A binder at this site on a bacterial phytanoyl-CoA dioxygenase family protein must cover a hydrophobic patch of helical side chains while accommodating the many carboxylates and several arginines around it. Burying nonpolar surface is generally favorable, but taking water from a charged group is costly unless a polar partner replaces it.

Target sequence: MPAILSDDAVRRYHADGYVLAPGFFDAEEIDLLRRAAKEDNELDNRSFGRADGEGGVVRLSLWNHPGDGIYGMFARCERMVRSCEKLLGGEVYHYHSKMILKDAKVGGAWAWHQDYGYWYQNGVLEPLLTSVFVAVDRCTVENGCLQVVANSHHCGRINHVLTGDQAGSDRERVDELLKRPERFPLVHVTMEPGDTLFFHPNLLHRSDQNKSDHPRWAMICCYNAARNDPYKDAHHPAYTKLDV

Starting minibinder, 94 residues: SREARRRARELKERARELAKERLEEVLGVRAEDVEVLEAVKFVDESYWLYLRVGDERYAANVDLRRERLALFKKEGGLRFVATYDRRRGRLVRA

The two are predicted to dock like this:
Amino acid sequence: MPAILSDDAVRRYHADGYVLAPGFFDAEEIDLLRRAAKEDNELDNRSFGRADGEGGVVRLSLWNHPGDGIYGMFARCERMVRSCEKLLGGEVYHYHSKMILKDAKVGGAWAWHQDYGYWYQNGVLEPLLTSVFVAVDRCTVENGCLQVVANSHHCGRINHVLTGDQAGSDRERVDELLKRPERFPLVHVTMEPGDTLFFHPNLLHRSDQNKSDHPRWAMICCYNAARNDPYKDAHHPAYTKLDV
Amino acid sequence: SREARRRARELKERARELAKERLEEVLGVRAEDVEVLEAVKFVDESYWLYLRVGDERYAANVDLRRERLALFKKEGGLRFVATYDRRRGRLVRA
Repeated sequence: MPAILSDDAVRRYHADGYVLAPGFFDAEEIDLLRRAAKEDNELDNRSFGRADGEGGVVRLSLWNHPGDGIYGMFARCERMVRSCEKLLGGEVYHYHSKMILKDAKVGGAWAWHQDYGYWYQNGVLEPLLTSVFVAVDRCTVENGCLQVVANSHHCGRINHVLTGDQAGSDRERVDELLKRPERFPLVHVTMEPGDTLFFHPNLLHRSDQNKSDHPRWAMICCYNAARNDPYKDAHHPAYTKLDV
Repeated sequence: SREARRRARELKERARELAKERLEEVLGVRAEDVEVLEAVKFVDESYWLYLRVGDERYAANVDLRRERLALFKKEGGLRFVATYDRRRGRLVRA
């Protein structure tokens, strides 16, 4: 089944700042990812926490290069890369990936932020990047699904500040956006395993703590346009051809 | 479709054979001594295999399209052992 984003999905992405692709990966594909991730000693060993300031800890594992294992296969797979190429209008390369390990009962919240709020400092001149959020576990309101502010990418980059152990968007600006829900609707993005969310680097997003009995793991792969290669070195990579 | 299922069986069998060959190279065992316990289709003509050699368990990600393989040993969890990139003729051990 061809799973490359349709032209309509691309239009919705640019209009709303995101698009949900239900069943982008089928049950067998995502079951394998979940099984492999839960068994992965290296993923667990290199994971680290970010305190949320409310008694929770967001656990995550990061990598800048796809690698040769199962995560690299996801990051370079045709349906994902070609979809990102449609969204960004040209060749893309892998910018970084992470597994968000929002465990049952204890998984922490993420503050409101824009990905380009941070990536701006890495020498990336334009928000010609995209983030791909693959649900490993079912995402519900109760287990801390992603929350997005639709249309917020049209506001451009909002100033970002360090807030405790996390950095986030200027709270006053975020609060003013949230007061205008007809223009900037708040959306809880519930997802079944394998559903995949593509979102714009200026889209405001966060997630609540996971106080439920169910984990909410998700794999996020981020891509930059090849023509948007950074002008300086930073901790995320410069252009490297992606072998699709 | 019937053609699609035939192709899938052919690709899965190729993945099994490649994994046995690489295990033979990496571990010094004979391909006939490698048991494929499970072979699961993944994206882009790749396969995830669970394997057994004697009392030891392994997993492999076999990427047929890119002619790459990653091998892991199962010791409660999975530990990276080696990669093989046929196009470059490279074997990299942990």

All structures here are predictions, and every effect on binding comes from a calculation on the interface rather than from an experiment.

The binder initially presents a β-sheet, with V40, F42 and W48 against target L32 and its neighbors, and salt bridges around the edge. Each round mutates the working design, the best binder so far.

## Round 1: Y50K/D63N/L78Y

Binder Y50 only grazes target R35, while D63 and L78 make no stable contact. The mutations are predicted to diminish binding sharply and are discarded. K50 pairs with target E39 but sits near R35, so charge repulsion may contribute.

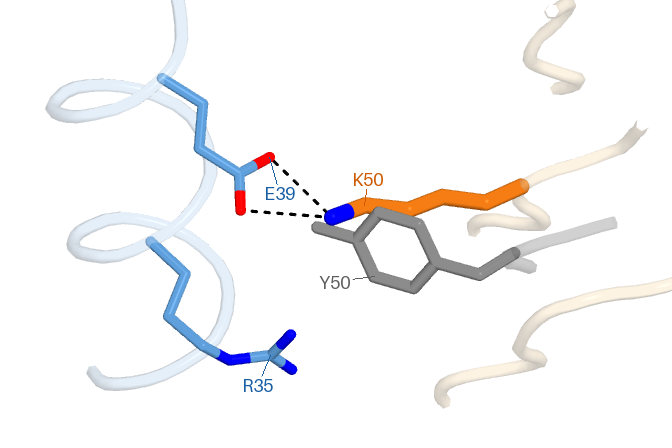
Y50K near target R35 and E39, with the old side chain gray, the new one orange and target residues blue. Here and below, any dashes link polar atoms that lie close in one sampled model; the text counts only contacts that most of the models share.

## Round 2: Y50F

The same tyrosine beside target R35 loses just its hydroxyl. By the model, this variant is far less likely to bind, and Y50 stays. No reliable pose emerges, and the tyrosine's marginal contact does not explain so large a loss.

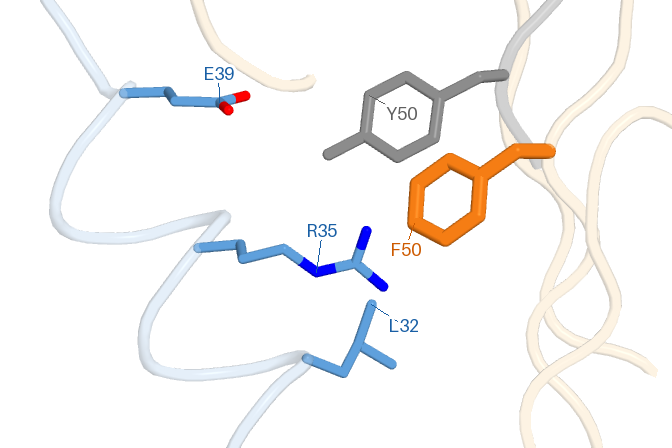
Y50F with target L32, R35 and E39.

## Round 3: D44A/Y50Q/R65P

Besides Y50, this changes binder D44, which touches target C77 and hydrogen-bonds to the E78 backbone, and binder R65, which pairs with E78. The set is predicted to destabilize the complex greatly and is dropped. The binder's placement becomes uncertain, perhaps because polar contacts vanish or proline distorts the loop.

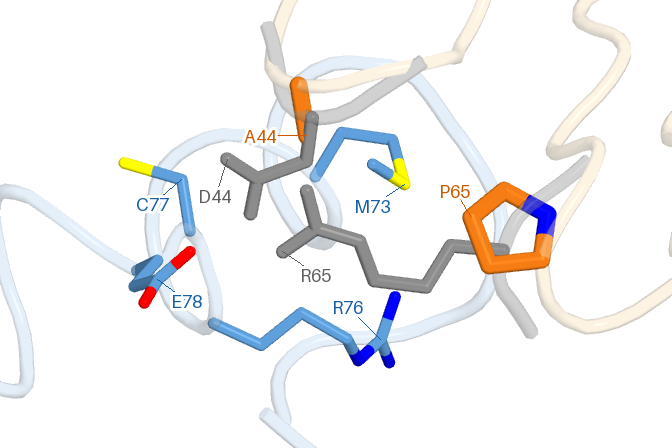
D44A and R65P overlaid on the earlier pose, near target C77 and E78.

## Round 4: E38D/V43A/D63G

Binder E38 forms a salt bridge with target R35, V43 rests against target F25, E29 and C77, and D63 has no regular partner. Predicted binding falls steeply, leaving the working design unchanged. The model settles on no arrangement; the shorter side chains may fail to reach their partners.

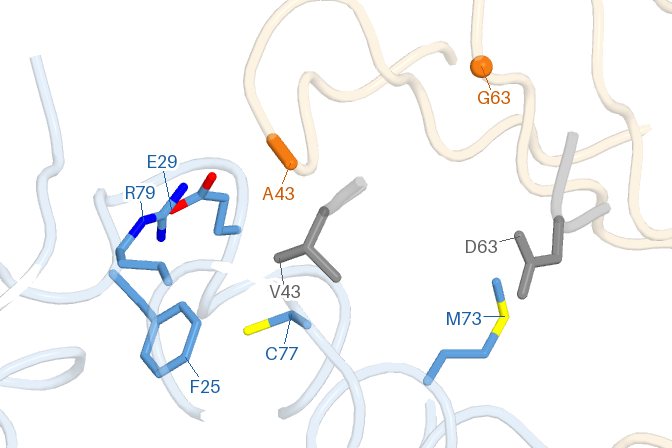
V43A and D63G with target F25, E29, M73 and C77.

## Round 5: W48R

Binder W48 lies against target L32 and I70. Arginine is predicted to boost binding and enters the working design. R48 keeps both contacts and adds salt bridges to target D40 and E42, while binder Y50 and L78 also engage D40. Arginine probably suits this boundary because its methylenes cover nonpolar surface and its charged tip reaches the acids.

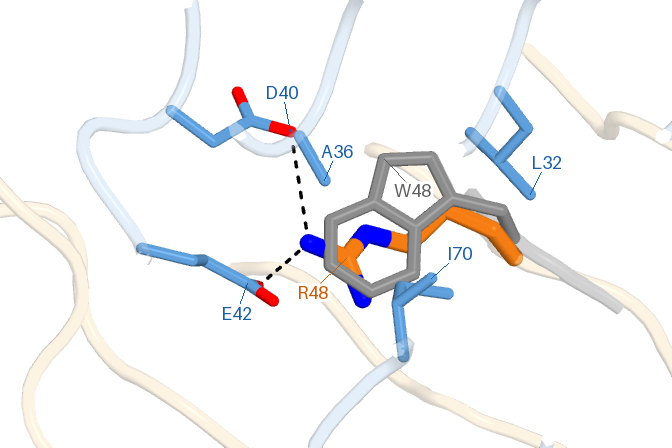
W48R among target L32, D40, E42 and I70.

## Round 6: E38I/R48Y/L78Q

Binder E38 pairs with target R35, R48 with target D40 and E42, and L78 touches target D40. Replacing all three is predicted to destabilize the complex severely, so they remain. No dependable pose results, plausibly because neither isoleucine nor tyrosine can sustain the salt bridges.

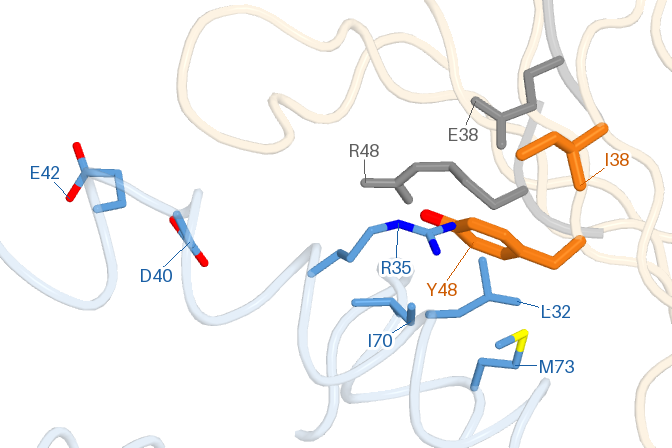
R48Y and E38I with target R35, D40 and E42.

## Round 7: F42Q/R65K/R88M

Binder F42 sits in the hydrophobic patch around target L32, M73 and F74; R65 pairs with target E78, and R88 has no lasting contact. The variant is much less likely to bind, by the model, and is set aside. Its orientation is unresolved. Polar glutamine in the patch is the likeliest cause, although it is not tested alone.

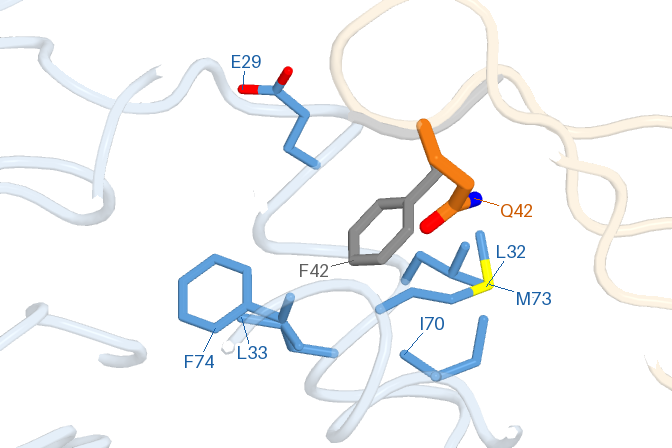
F42Q overlaid on the earlier pose, among target L32, I70, M73 and F74.

## Round 8: K12F/Y50F/A59E

Binder Y50 now hydrogen-bonds to target R35 and D40, whereas K12 and A59 lack steady partners. A large drop in binding is predicted, and the set is rejected. F50 touches target L32 and R35 without those bonds, and binder R48 loses both salt bridges. The missing hydroxyl or the added charge of E59 might unsettle this polar network.

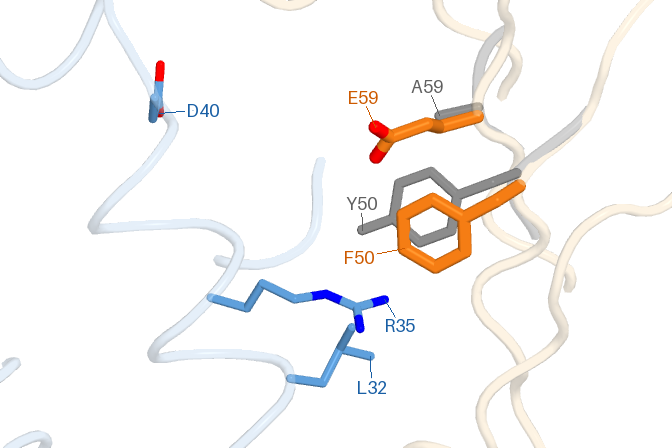
Y50F and A59E with target L32, R35 and D40.

## Round 9: V43E/Y50F/R86L

Binder V43 contacts target F25, E29, F74 and C77, Y50 bonds to target R35 and D40, and R86 makes no stable contact. Together the mutations are predicted to stabilize the complex, and all three are carried forward.

E43 hydrogen-bonds to the backbone of target E78 and R79, and through its own backbone to target E29. Binder F42 gains target F25 and C77 while leaving I70, and F50 keeps only its packing against target R35. Glutamate may be capping exposed amides at the start of a target helix. That could offset Y50F, unfavorable alone earlier, but the individual contributions are not separated.

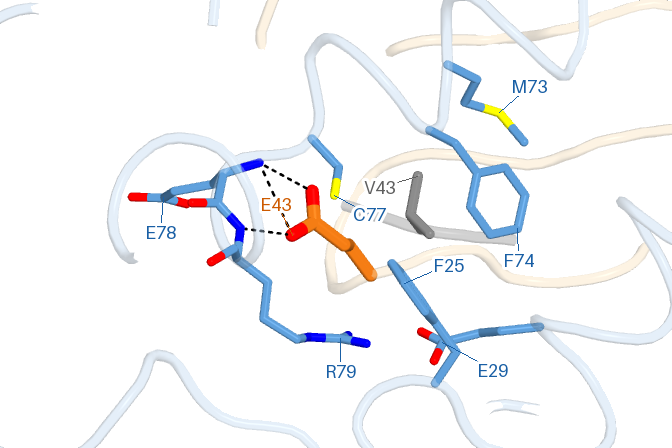
V43E with target E29, C77, E78 and R79.

## Round 10: V40Q

Binder V40 nestles against target E28 and L32. Glutamine is predicted to diminish binding greatly, so valine stays. The complex has no well-defined geometry; a longer, polar side chain probably fits poorly against the leucine.

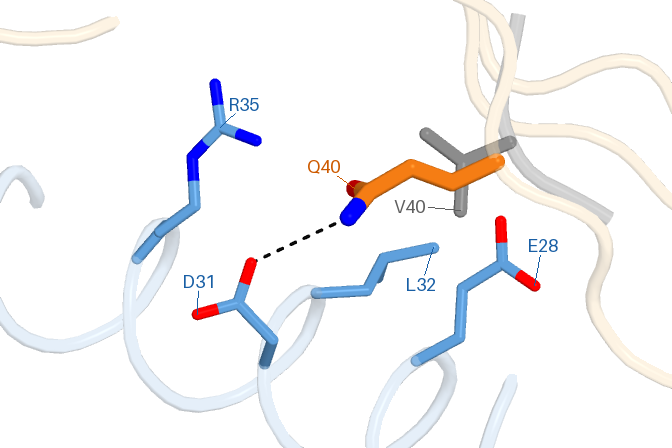
V40Q near target E28 and L32.

## Round 11: K74I

Binder K74 forms a salt bridge with target D40. The model makes the mutant far less likely to bind, and lysine is retained. I74 finds no consistent partner. Although binder E43 gains a salt bridge to target R79, this apparently cannot repay the lost charge pair.

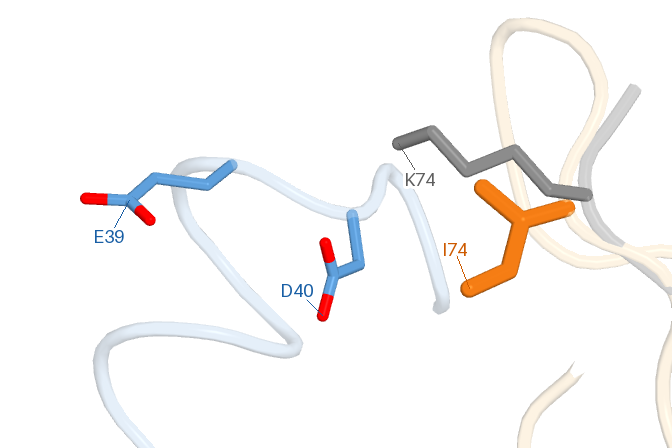
K74I beside target E39 and D40.

## Round 12: R48W

Binder R48, which touches target L32 and I70 and pairs with E42, reverts to tryptophan. The reversion is predicted to destabilize the complex strongly and is not kept. W48 covers target L32, I70 and M73 but forms no salt bridge, suggesting that charge matters more here than extra nonpolar contact.

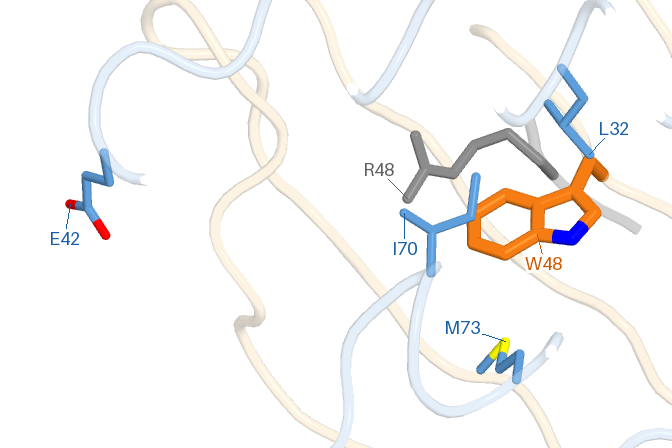
R48W with target L32, E42, I70 and M73.

## Round 13: R48G

Glycine removes the side chain spanning target L32, I70 and E42. Computed binding is greatly diminished, and R48 remains. The binder cannot be placed reliably, consistent with losing both packing and charge; glycine may also loosen the strand.

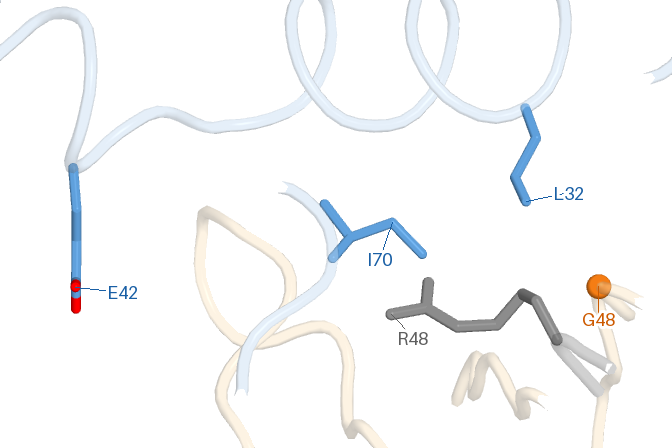
R48G with target L32, E42 and I70.

## Round 14: E43Q/R66Y/A70L

Binder E43 bonds to the backbone of target E78 and R79, R66 to that of target R76 and D243, and A70 brushes target D68. By the model, binding becomes much less likely, and the variant is discarded. No clear pose is found. Both sets of backbone bonds may suffer, but no single mutation can be blamed.

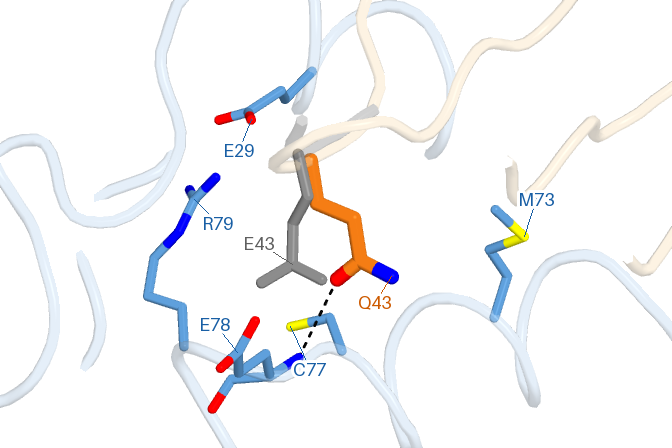
E43Q near target E29, E78 and R79.

## Round 15: T83R

Binder T83 hydrogen-bonds to target D68. Arginine is predicted to diminish binding, so threonine stays. R83 makes a salt bridge with D68 while binder R93 loses its own. The two arginines seem to compete for one carboxylate.

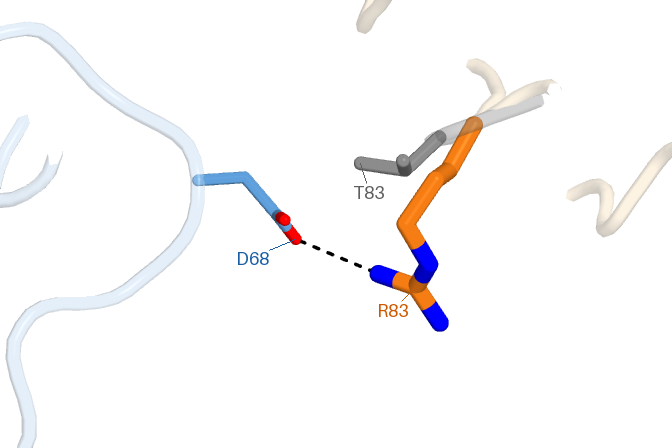
T83R beside target D68.

## Round 16: R66W

Binder R66 bonds to the backbone of target R76 and D243 and lies against D243 and V244. Marked destabilization of the complex is predicted, and the working design stands. W66 contacts only target V244, and binder E43 loses its bond to target E29. Tryptophan, with a single side-chain donor, probably cannot bridge two target segments as arginine does.

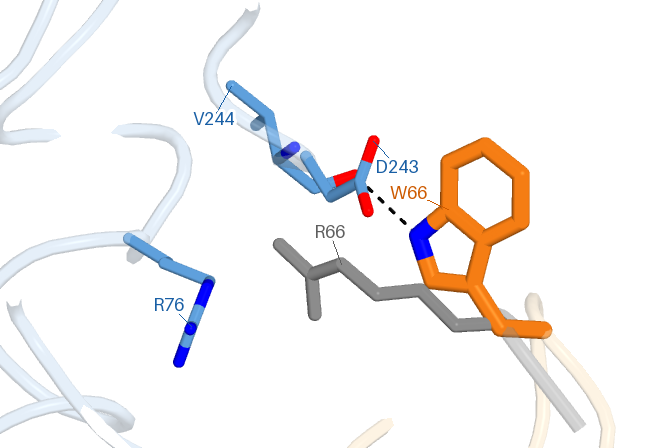
R66W with target R76, D243 and V244.

## Round 17: V40A/F42L/E43P

Binder V40 touches target E28 and L32, F42 fills the hydrophobic patch, and E43 bonds to the target backbone. The combination is predicted to diminish binding heavily and is dropped. A40 retains only target L32, and L42 loses target F25, F74 and C77, among other contacts. P43 covers those three but forms no hydrogen bonds, and binder R48 loses its contacts. The rearranged packing apparently cannot replace the polar anchors.

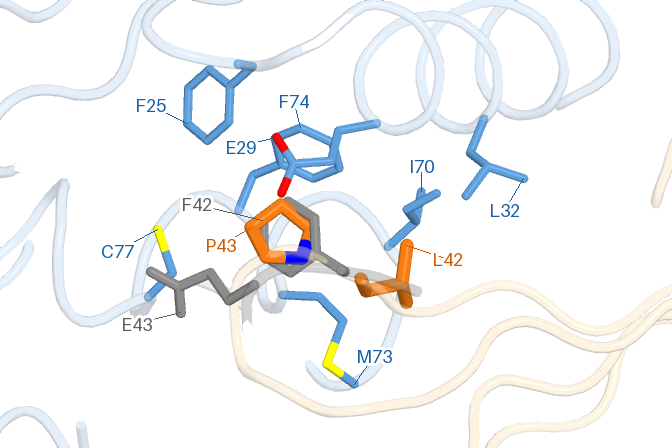
E43P and F42L with target F25, L32, M73, F74 and C77.

## What the target favors

The best design carries V43E/W48R/Y50F/R86L and, by the model, is far more likely to bind than the starting design, with a confidently predicted interface.

Final sequence: SREARRRARELKERARELAKERLEEVLGVRAEDVEVLEAVKFEDESYRLFLRVGDERYAANVDLRRERLALFKKEGGLRFVATYDLRRGRLVRA

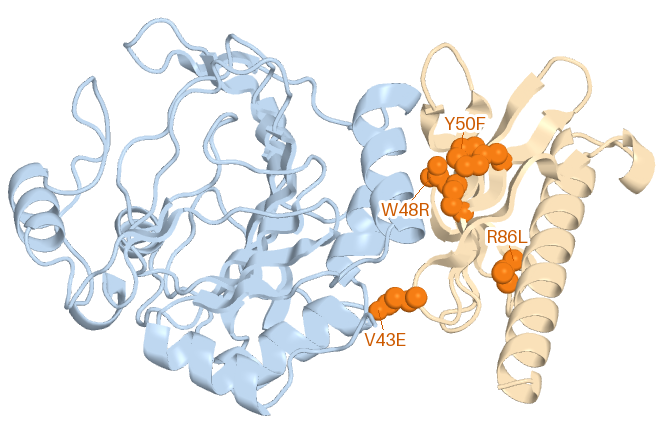
The final complex, with the target pale blue, the binder pale orange and side chains that differ from the start as orange spheres.

The predictions favor a nonpolar center, with compact binder V40 against target L32 and aromatic F42 in the patch around target M73 and F74. At its border, binder position 48 does best with arginine, which both packs and reaches target E42. Around the rim, binder K74 pairs with target D40, E38 with target R35, and T83 and R93 share target D68. Binder E43 and R66 supply hydrogen bonds to the target backbone.

Single mutations support the choices at binder positions 40, 48, 66, 74 and 83, whereas E38, F42 and E43 change only in combinations. F50 appears acceptable only in context, and L86 has no evident interface role. The predictions argue against polar groups in the hydrophobic center, nonpolar replacements for the charged anchors, and a second arginine crowding target D68.